# Mutational analysis of a nanobody designed against a Brevibacillus transcriptional regulator

Target, a Brevibacillus transcriptional regulator (possibly a single domain): MTGLGKTRTKLGEWLDERGIKQQWLIKESGLSKSTISNATSKLDHYPHYLNMSKIVEALKKIDASVTNETFWPTQKNSEVEGE

Starting nanobody: QVQLVESGGGLVQPGGSLRLSCAASGSTSNRIIMGWYRQAPGKQRELVAHIFSTGKINYADSVKGRFTISRDNAKNTVYLQMNSLKPEDTAVYYCNELNAEGLDSDGSSGGTLTSWGQGTQVTVSS

Predicted structure:
């Protein structure tokens, strides 16, 4: 759990665990500061799919195994299937 | 600007051990990653292990439980302890550093500086 009470998305936590600054990701993805800030700190917000791709492409320079699902899993909240 | 010097490679029998070292000169507190990649003949370079500035460690699945990455921040040195070596571990092992420091032409901090060592050969053969 974050010890500071700071709101972090899965992407935000992934960066914090690794010491990766948002400014690095802004530069490497080519996305705006506000886009990255929302992606790291706005819990109910999924980026547009093109922006997801740019973020993942940048982060693959650090860990080639990351995918969209790493940070933005497919919704499964209201659908009850025979799992 | 950063120079990386690997050492510790060699010839070893299956089941044996080696310890690789990588000393970095010019490293800063803005280092993101130090770690190891390897490249076998005819194959693409692949990740072996990373250690992040926070101490978080990531291993390739093929080496988990056998290899251990560690570092000495005072010496700017990262180590790879390789145990239970197999013939498929035969490769040139490269030290790698990713640093988030650089100045863009507009005067902002940014960019990525990636540095590679010269490589050290590890051969696992009977």

The site was largely helical. In the nanobody's CDR2, Thr54 and Lys56 lay against target Glu17 and Arg18, Phe52 spanned target Arg18 and Ile62, and His50 hydrogen-bonded to the Ile62 backbone. Nanobody Ile33 (CDR1) and Leu98 (CDR3) also met Ile62, while Asn30 and Ile32 (CDR1) and Thr112 (CDR3) together engaged target Lys21, Trp24 and Glu28. Numbering is sequential along each chain and follows no antibody convention.

All structures and changes in binding came from prediction, not measurement. Each nanobody mutant was made from, and compared with, the best design so far, termed the incumbent.

## Ile32→Thr, Ser53→Ile and Asp104→Asn

Ile32 rested on target Trp24, Ser53 grazed target Arg18 and Gly19, and Asp104 had no stable partner. Computed binding was essentially unchanged, and the incumbent was retained. Thr32 lost the Trp24 contact, whereas Ile53 met Gly19 and formed a backbone-to-backbone hydrogen bond with Arg18. Loss and gain may have cancelled.

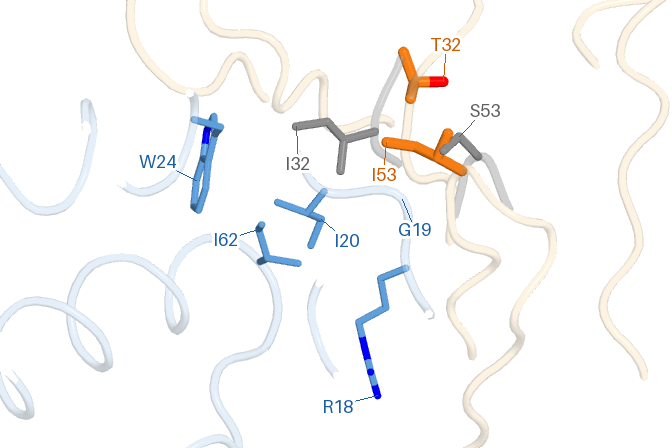
Ser53→Ile and Ile32→Thr near target Arg18, Gly19 and Trp24, with old side chains gray, new ones orange and target residues blue. Here and below, any dashes link polar atoms that lie close in one sampled model; the text follows the consensus of the predictions, so the two can differ.

## Asn30→Leu, Ser53→Trp and Thr54→Ile

Asn30 hydrogen-bonded to target Lys21 and Thr54 to the target Glu17 backbone, while Ser53 made only glancing contact. The mutant was far inferior by the score and could not be placed reliably. Removing two hydrogen-bonding side chains was a plausible cause, although the bulky tryptophan could have contributed.

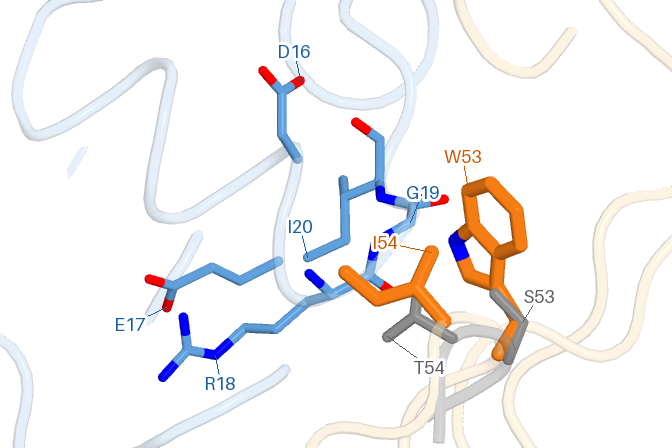
Thr54→Ile and Ser53→Trp, overlaid on the incumbent's pose beside target Glu17, Arg18 and Gly19.

## Phe52→Gln, Lys56→Thr and Asp104→Trp

Phe52 packed against target Arg18 and Ile62, Lys56 formed a salt bridge with target Glu17, and Asp104 lacked a steady contact. The calculation strongly disfavored this combination and gave no dependable binding mode. Glutamine may have been a poor substitute for the nonpolar ring, but its effect was not isolated.

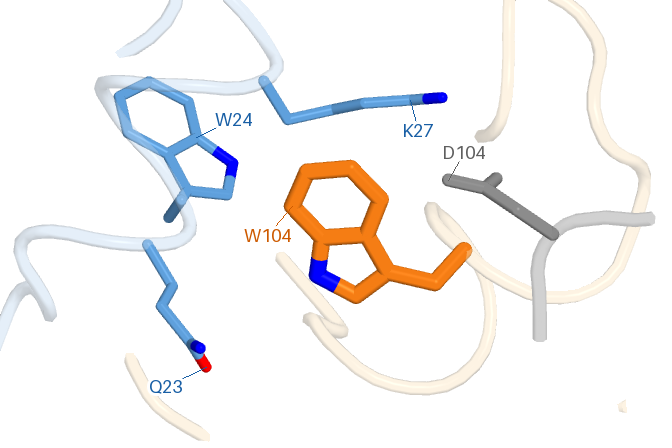
Asp104→Trp, superimposed on the incumbent's pose near target Gln23, Trp24 and Lys27.

## Thr54→Asn and Asn58→Thr

Besides making its hydrogen bond, Thr54 packed against target Glu17 and Arg18; Asn58 only brushed target Asp63. Computed binding went down sharply, and the pose became uncertain. The more closely engaged position 54 was the likelier source of the loss.

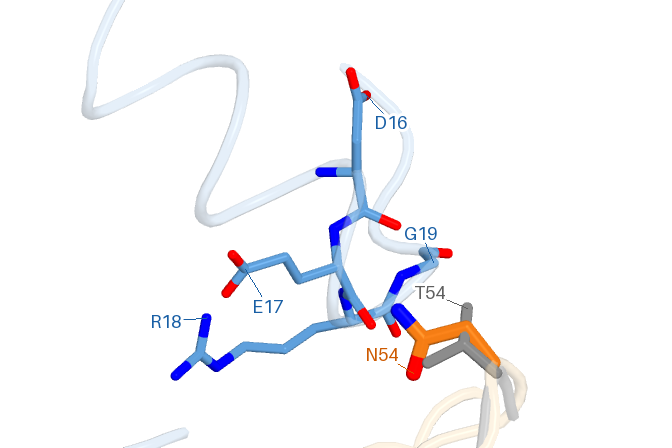
Thr54→Asn, laid onto the incumbent's pose beside target Asp16 through Gly19.

## Thr112→Ala

Thr112 hydrogen-bonded to target Trp24 and Glu28. The alanine mutant underperformed in silico, with no trustworthy placement. Because alanine lacks a hydroxyl, the result suggested that these polar contacts helped anchor CDR3 in the starting design.

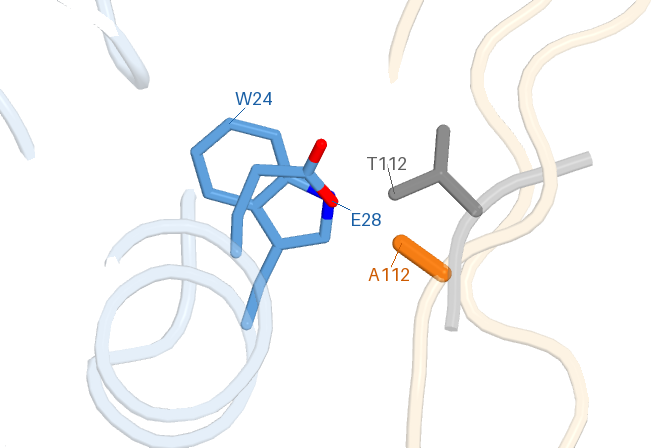
Thr112→Ala with target Trp24 and Glu28.

## Thr54→Asn

Thr54, which contacted target Glu17 and Arg18, was here replaced alone. The mutant was strongly disfavored by the calculation and had no well-defined pose, so asparagine was damaging even without Asn58→Thr. Although it can hydrogen-bond, its longer amide probably could not reproduce the close fit of threonine's hydroxyl and methyl groups.

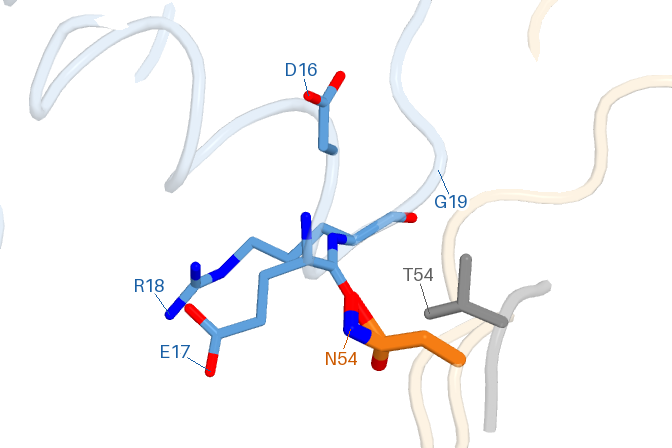
Thr54→Asn with target Asp16, Glu17, Arg18 and Gly19.

## Phe52→Trp

The Phe52 ring lay against target Arg18 and Ile62. With tryptophan, computed binding fell steeply, and no reliable complex emerged. Aromatic character alone was thus insufficient; the larger indole may not have fitted the available space.

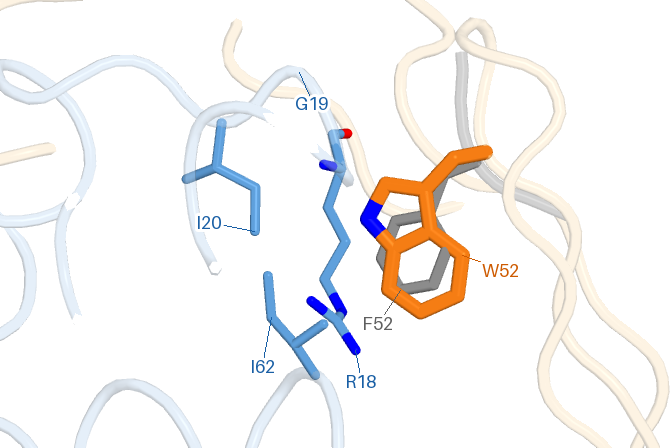
Phe52→Trp, overlaid on the incumbent's pose near target Arg18 and Ile62.

## Ser53→Glu, Asn58→Arg and Thr112→Tyr

Ser53 lightly touched target Arg18 and Gly19, Asn58 skimmed target Asp63, and Thr112 hydrogen-bonded to target Trp24 and Glu28. This mutant was inferior by the score, and its orientation was unresolved. Losing threonine's contacts could have accounted for this, as with alanine, although the two new charges might also have mattered.

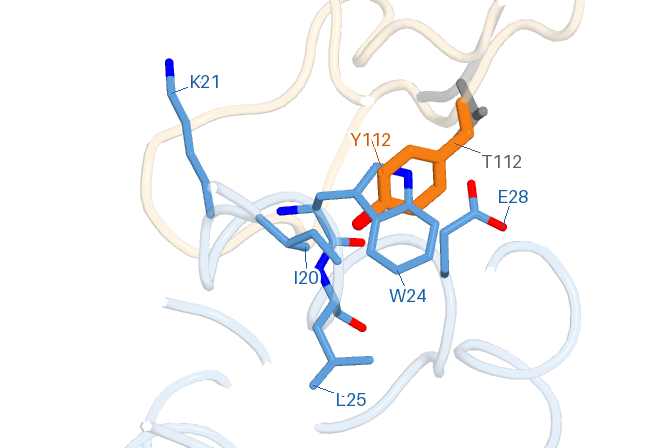
Thr112→Tyr, superimposed on the incumbent's pose near target Ile20, Trp24 and Glu28.

## Gly111→Leu

Gly111 in CDR3 made marginal contact with target Trp24, Lys27 and Glu28. Leucine underperformed by a wide margin in silico, leaving no credible pose to explain why. A branched, nonpolar side chain may have been poorly suited to this partly charged patch.

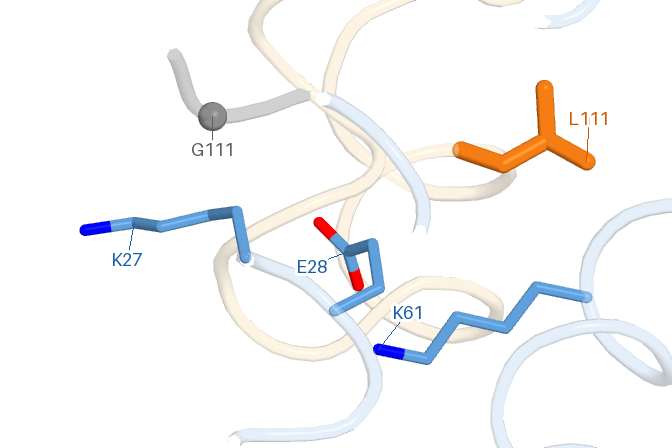
Gly111→Leu, laid onto the incumbent's pose near target Lys27, Glu28 and Lys61.

## Asp104→Glu and Gly111→Arg

Asp104 had no persistent partner, and Gly111 sat at the edge of target Trp24, Lys27 and Glu28. The mutant was comparable by the score and was not carried forward. The longer Glu104 formed a salt bridge with target Lys21, while Arg111 scarcely reached Glu28. Position 111 could apparently accept a large side chain, though the new bridge may have masked a cost.

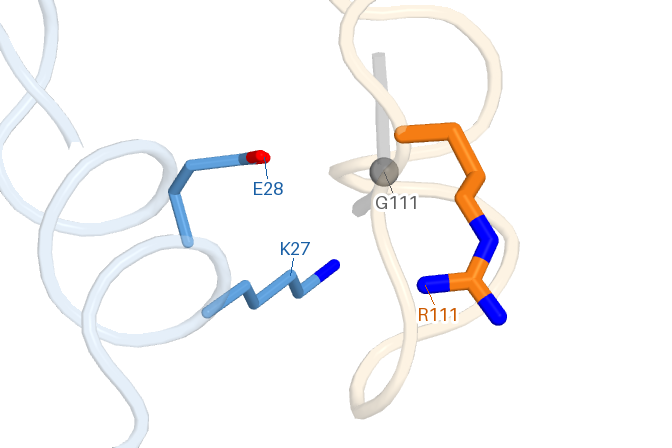
Gly111→Arg with target Lys27 and Glu28.

## Ser53→Glu and Thr54→His

Ser53 grazed target Arg18 and Gly19, next to the hydrogen bond from Thr54 to target Glu17. Computed binding went down greatly, and the nanobody could not be positioned with confidence. Histidine, like asparagine, probably failed to match threonine's compact geometry, although a contribution from Glu53 was not excluded.

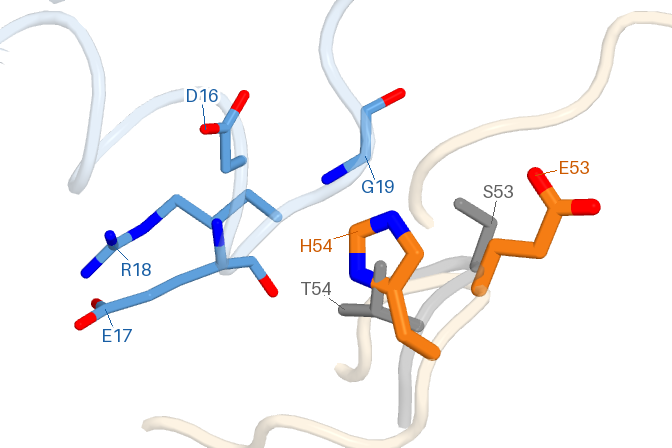
Thr54→His and Ser53→Glu, overlaid on the incumbent's pose beside target Asp16 through Gly19.

## Lys56→Phe

Lys56 lay along target Glu17 and Arg18, pairing with the glutamate but bringing its positive charge close to the arginine. The calculation favored phenylalanine, and this mutant became the incumbent. Phe56 kept the packing against both residues. Relief of charge repulsion, together with a flat ring against their side chains, probably outweighed the lost salt bridge.

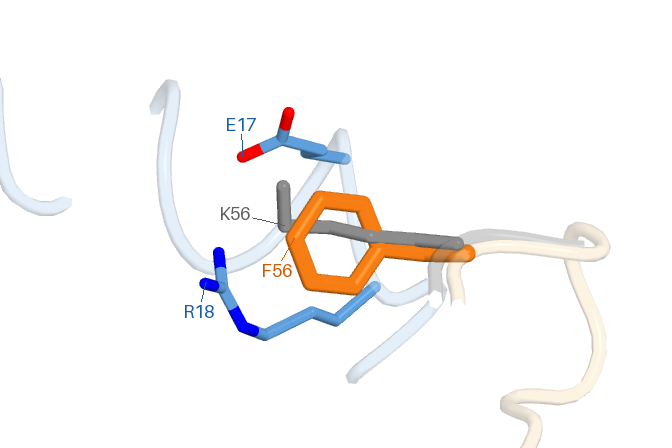
Lys56→Phe with target Glu17 and Arg18.

## Phe56→Arg, Asn58→Tyr and Ser108→Trp

Phe56 covered target Glu17 and Arg18, while Asn58 and Ser108 brushed target Asp63 and Lys27, respectively. The mutant proved far inferior by the score and lacked a reliable pose. Arg56 may have restored the repulsion with Arg18, and the two added rings could have crowded the periphery.

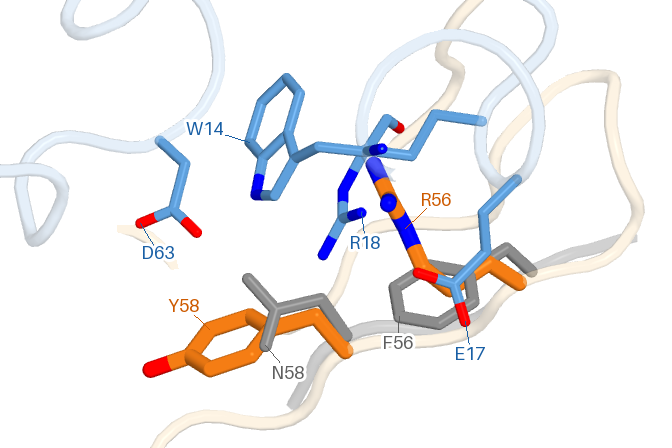
Phe56→Arg and Asn58→Tyr, superimposed on the incumbent's pose near target Glu17, Arg18 and Asp63.

## Ile33→Lys and Ser53→Tyr

Ile33 packed against target Ile62, and Ser53 lightly touched target Arg18 and Gly19. Computed binding went up, and both mutations joined Phe56 in the incumbent. Lys33 hydrogen-bonded to the Ile62 backbone, whereas Tyr53 had no stable contact. Elsewhere, nanobody Ile32 left target Trp24, and nanobody Thr112 exchanged its two hydrogen bonds for packing against Trp24. The lysine's bond was a plausible source of the gain, but neither mutation was tested alone.

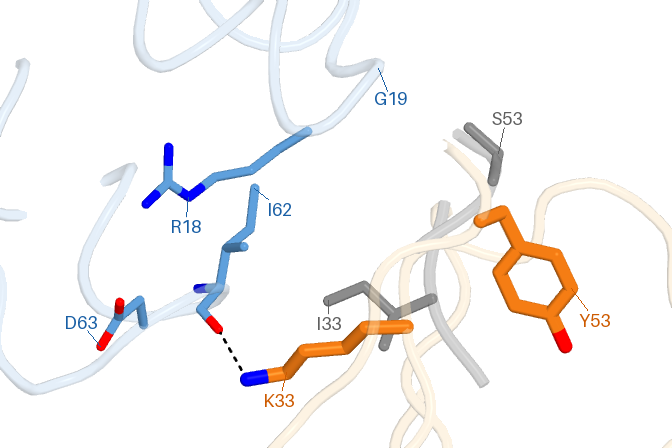
Ile33→Lys and Ser53→Tyr with target Arg18, Gly19, Ile62 and Asp63.

## Leu98→Val and Thr112→Tyr

Leu98 rested on target Ile62, and Thr112 on target Trp24. In silico, the mutant underperformed severely. The pose shifted, with Val98 losing contact and Tyr112 lying against target Ile20, Trp24 and Ile62. Valine may have been too short, and tyrosine may have won its extra contacts by displacing the nanobody.

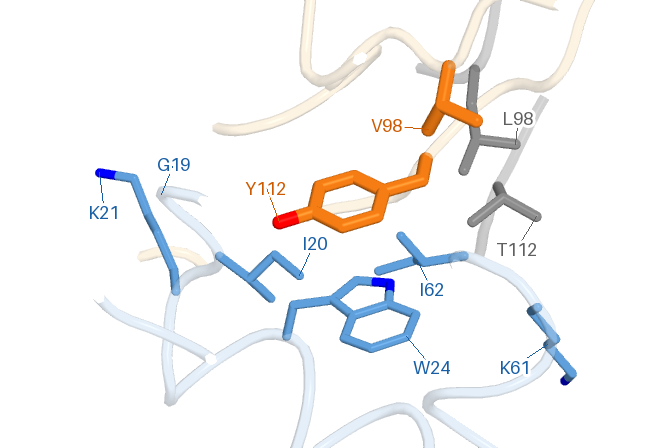
Thr112→Tyr and Leu98→Val near target Ile20, Trp24 and Ile62.

## Phe56→Leu and Gly111→Arg

Phe56 contacted target Glu17 and Arg18, and in this incumbent the Gly111 backbone hydrogen-bonded to target Trp24 and Glu28. The pair was heavily disfavored by the calculation. Leu56 reached only Arg18. Arg111 kept the bond to Trp24, traded that to Glu28 for one to the target Lys27 backbone, and packed against Lys27 and Glu28. Since Arg111 had been tolerated earlier, loss of the ring seemed the likelier cause, although the CDR3 contacts had changed in the interim.

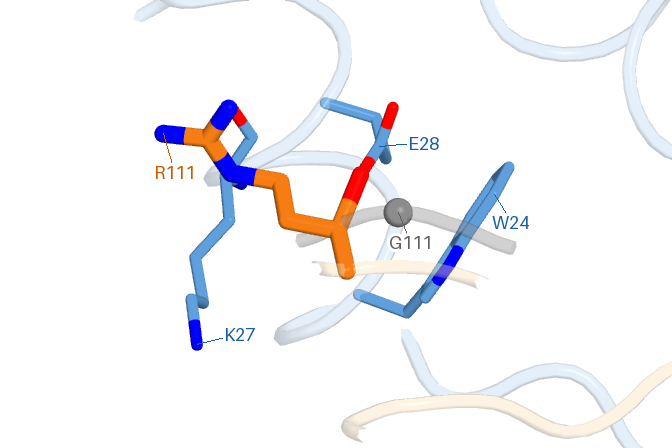
Gly111→Arg with target Trp24, Lys27 and Glu28.

## Glu101→Ser, Ser109→Gly and Thr114→Asn

None of these CDR3 residues contacted the target consistently. The mutant was superior by the score and replaced the incumbent. Gly109 just reached target Lys27, while Ser101 and Asn114 remained unengaged, so the contacts did not explain the gain. Altered loop flexibility or charge may have contributed.

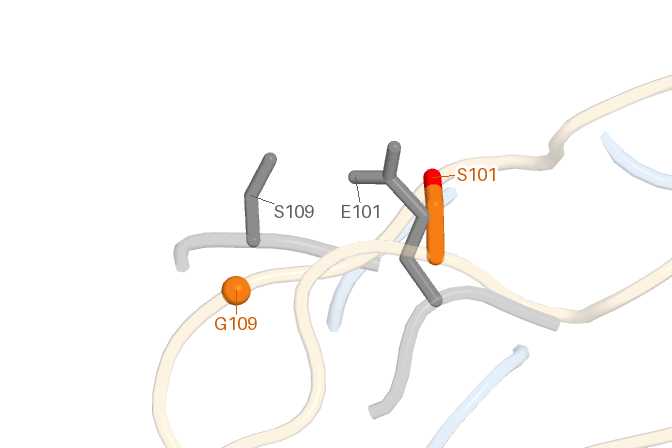
Ser109→Gly and Glu101→Ser, with no target residue near enough to be drawn.

## Thr54→Asn and Ser108→Gly

Thr54 still hydrogen-bonded to the target Glu17 backbone, and Ser108 grazed target Lys27. Computed binding dropped sharply, with no dependable pose. As Thr54→Asn alone had done the same, the intervening gains had probably not relaxed the need for threonine.

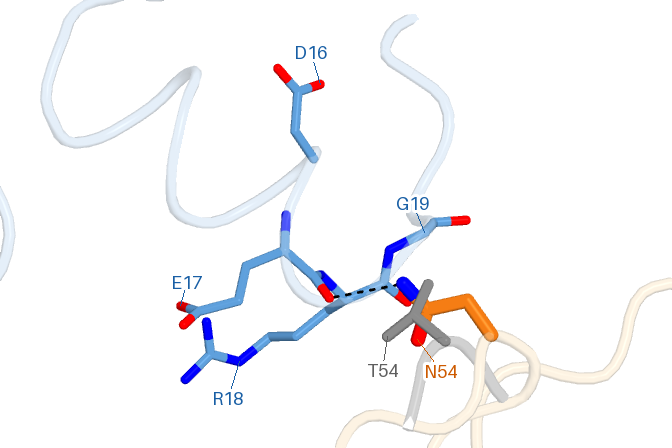
Thr54→Asn beside target Asp16 through Gly19.

## Lys56→Phe, Ile33→Lys, Ser53→Tyr, Glu101→Ser, Ser109→Gly and Thr114→Asn combined

The best design carried these six mutations. It was far superior to the starting nanobody by the score, and its interface was predicted with moderate confidence.

Final nanobody: QVQLVESGGGLVQPGGSLRLSCAASGSTSNRIKMGWYRQAPGKQRELVAHIFYTGFINYADSVKGRFTISRDNAKNTVYLQMNSLKPEDTAVYYCNELNASGLDSDGSGGGTLNSWGQGTQVTVSS

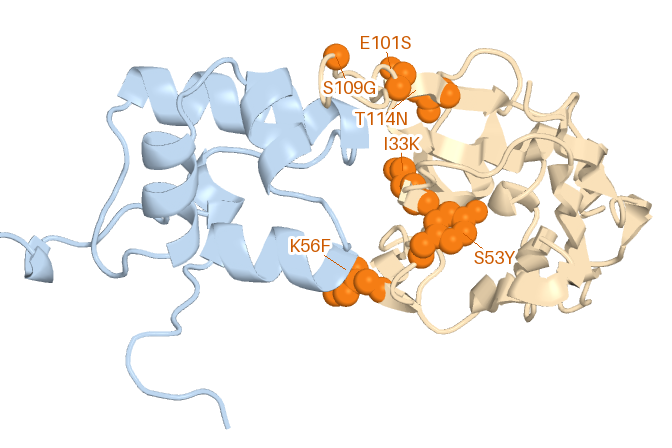
The whole final complex, with the target pale blue, the nanobody pale orange and side chains differing from the start as orange spheres.

Overall, the predictions favored a closely fitted CDR2 over target Glu17 and Arg18: threonine at nanobody position 54 to hydrogen-bond to the target backbone, and phenylalanine at positions 52 and 56 for uncharged, flat packing. Target Ile62 formed a second anchor, contacted by nanobody Ile32, Phe52 and Leu98, with Lys33 donating a hydrogen bond to its backbone. In CDR3, the Gly111 backbone engaged target Trp24 and Glu28, and threonine was preferred to alanine at position 112. Nanobody positions 53 and 104 appeared more permissive.

The calculations disfavored every mutant that replaced Thr54, Phe52 or Thr112, as well as leucine at position 111. Less directly, they argued against a positive charge at position 56, beside target Arg18, and against smaller replacements for Phe56 or Leu98, which were tested only alongside other mutations.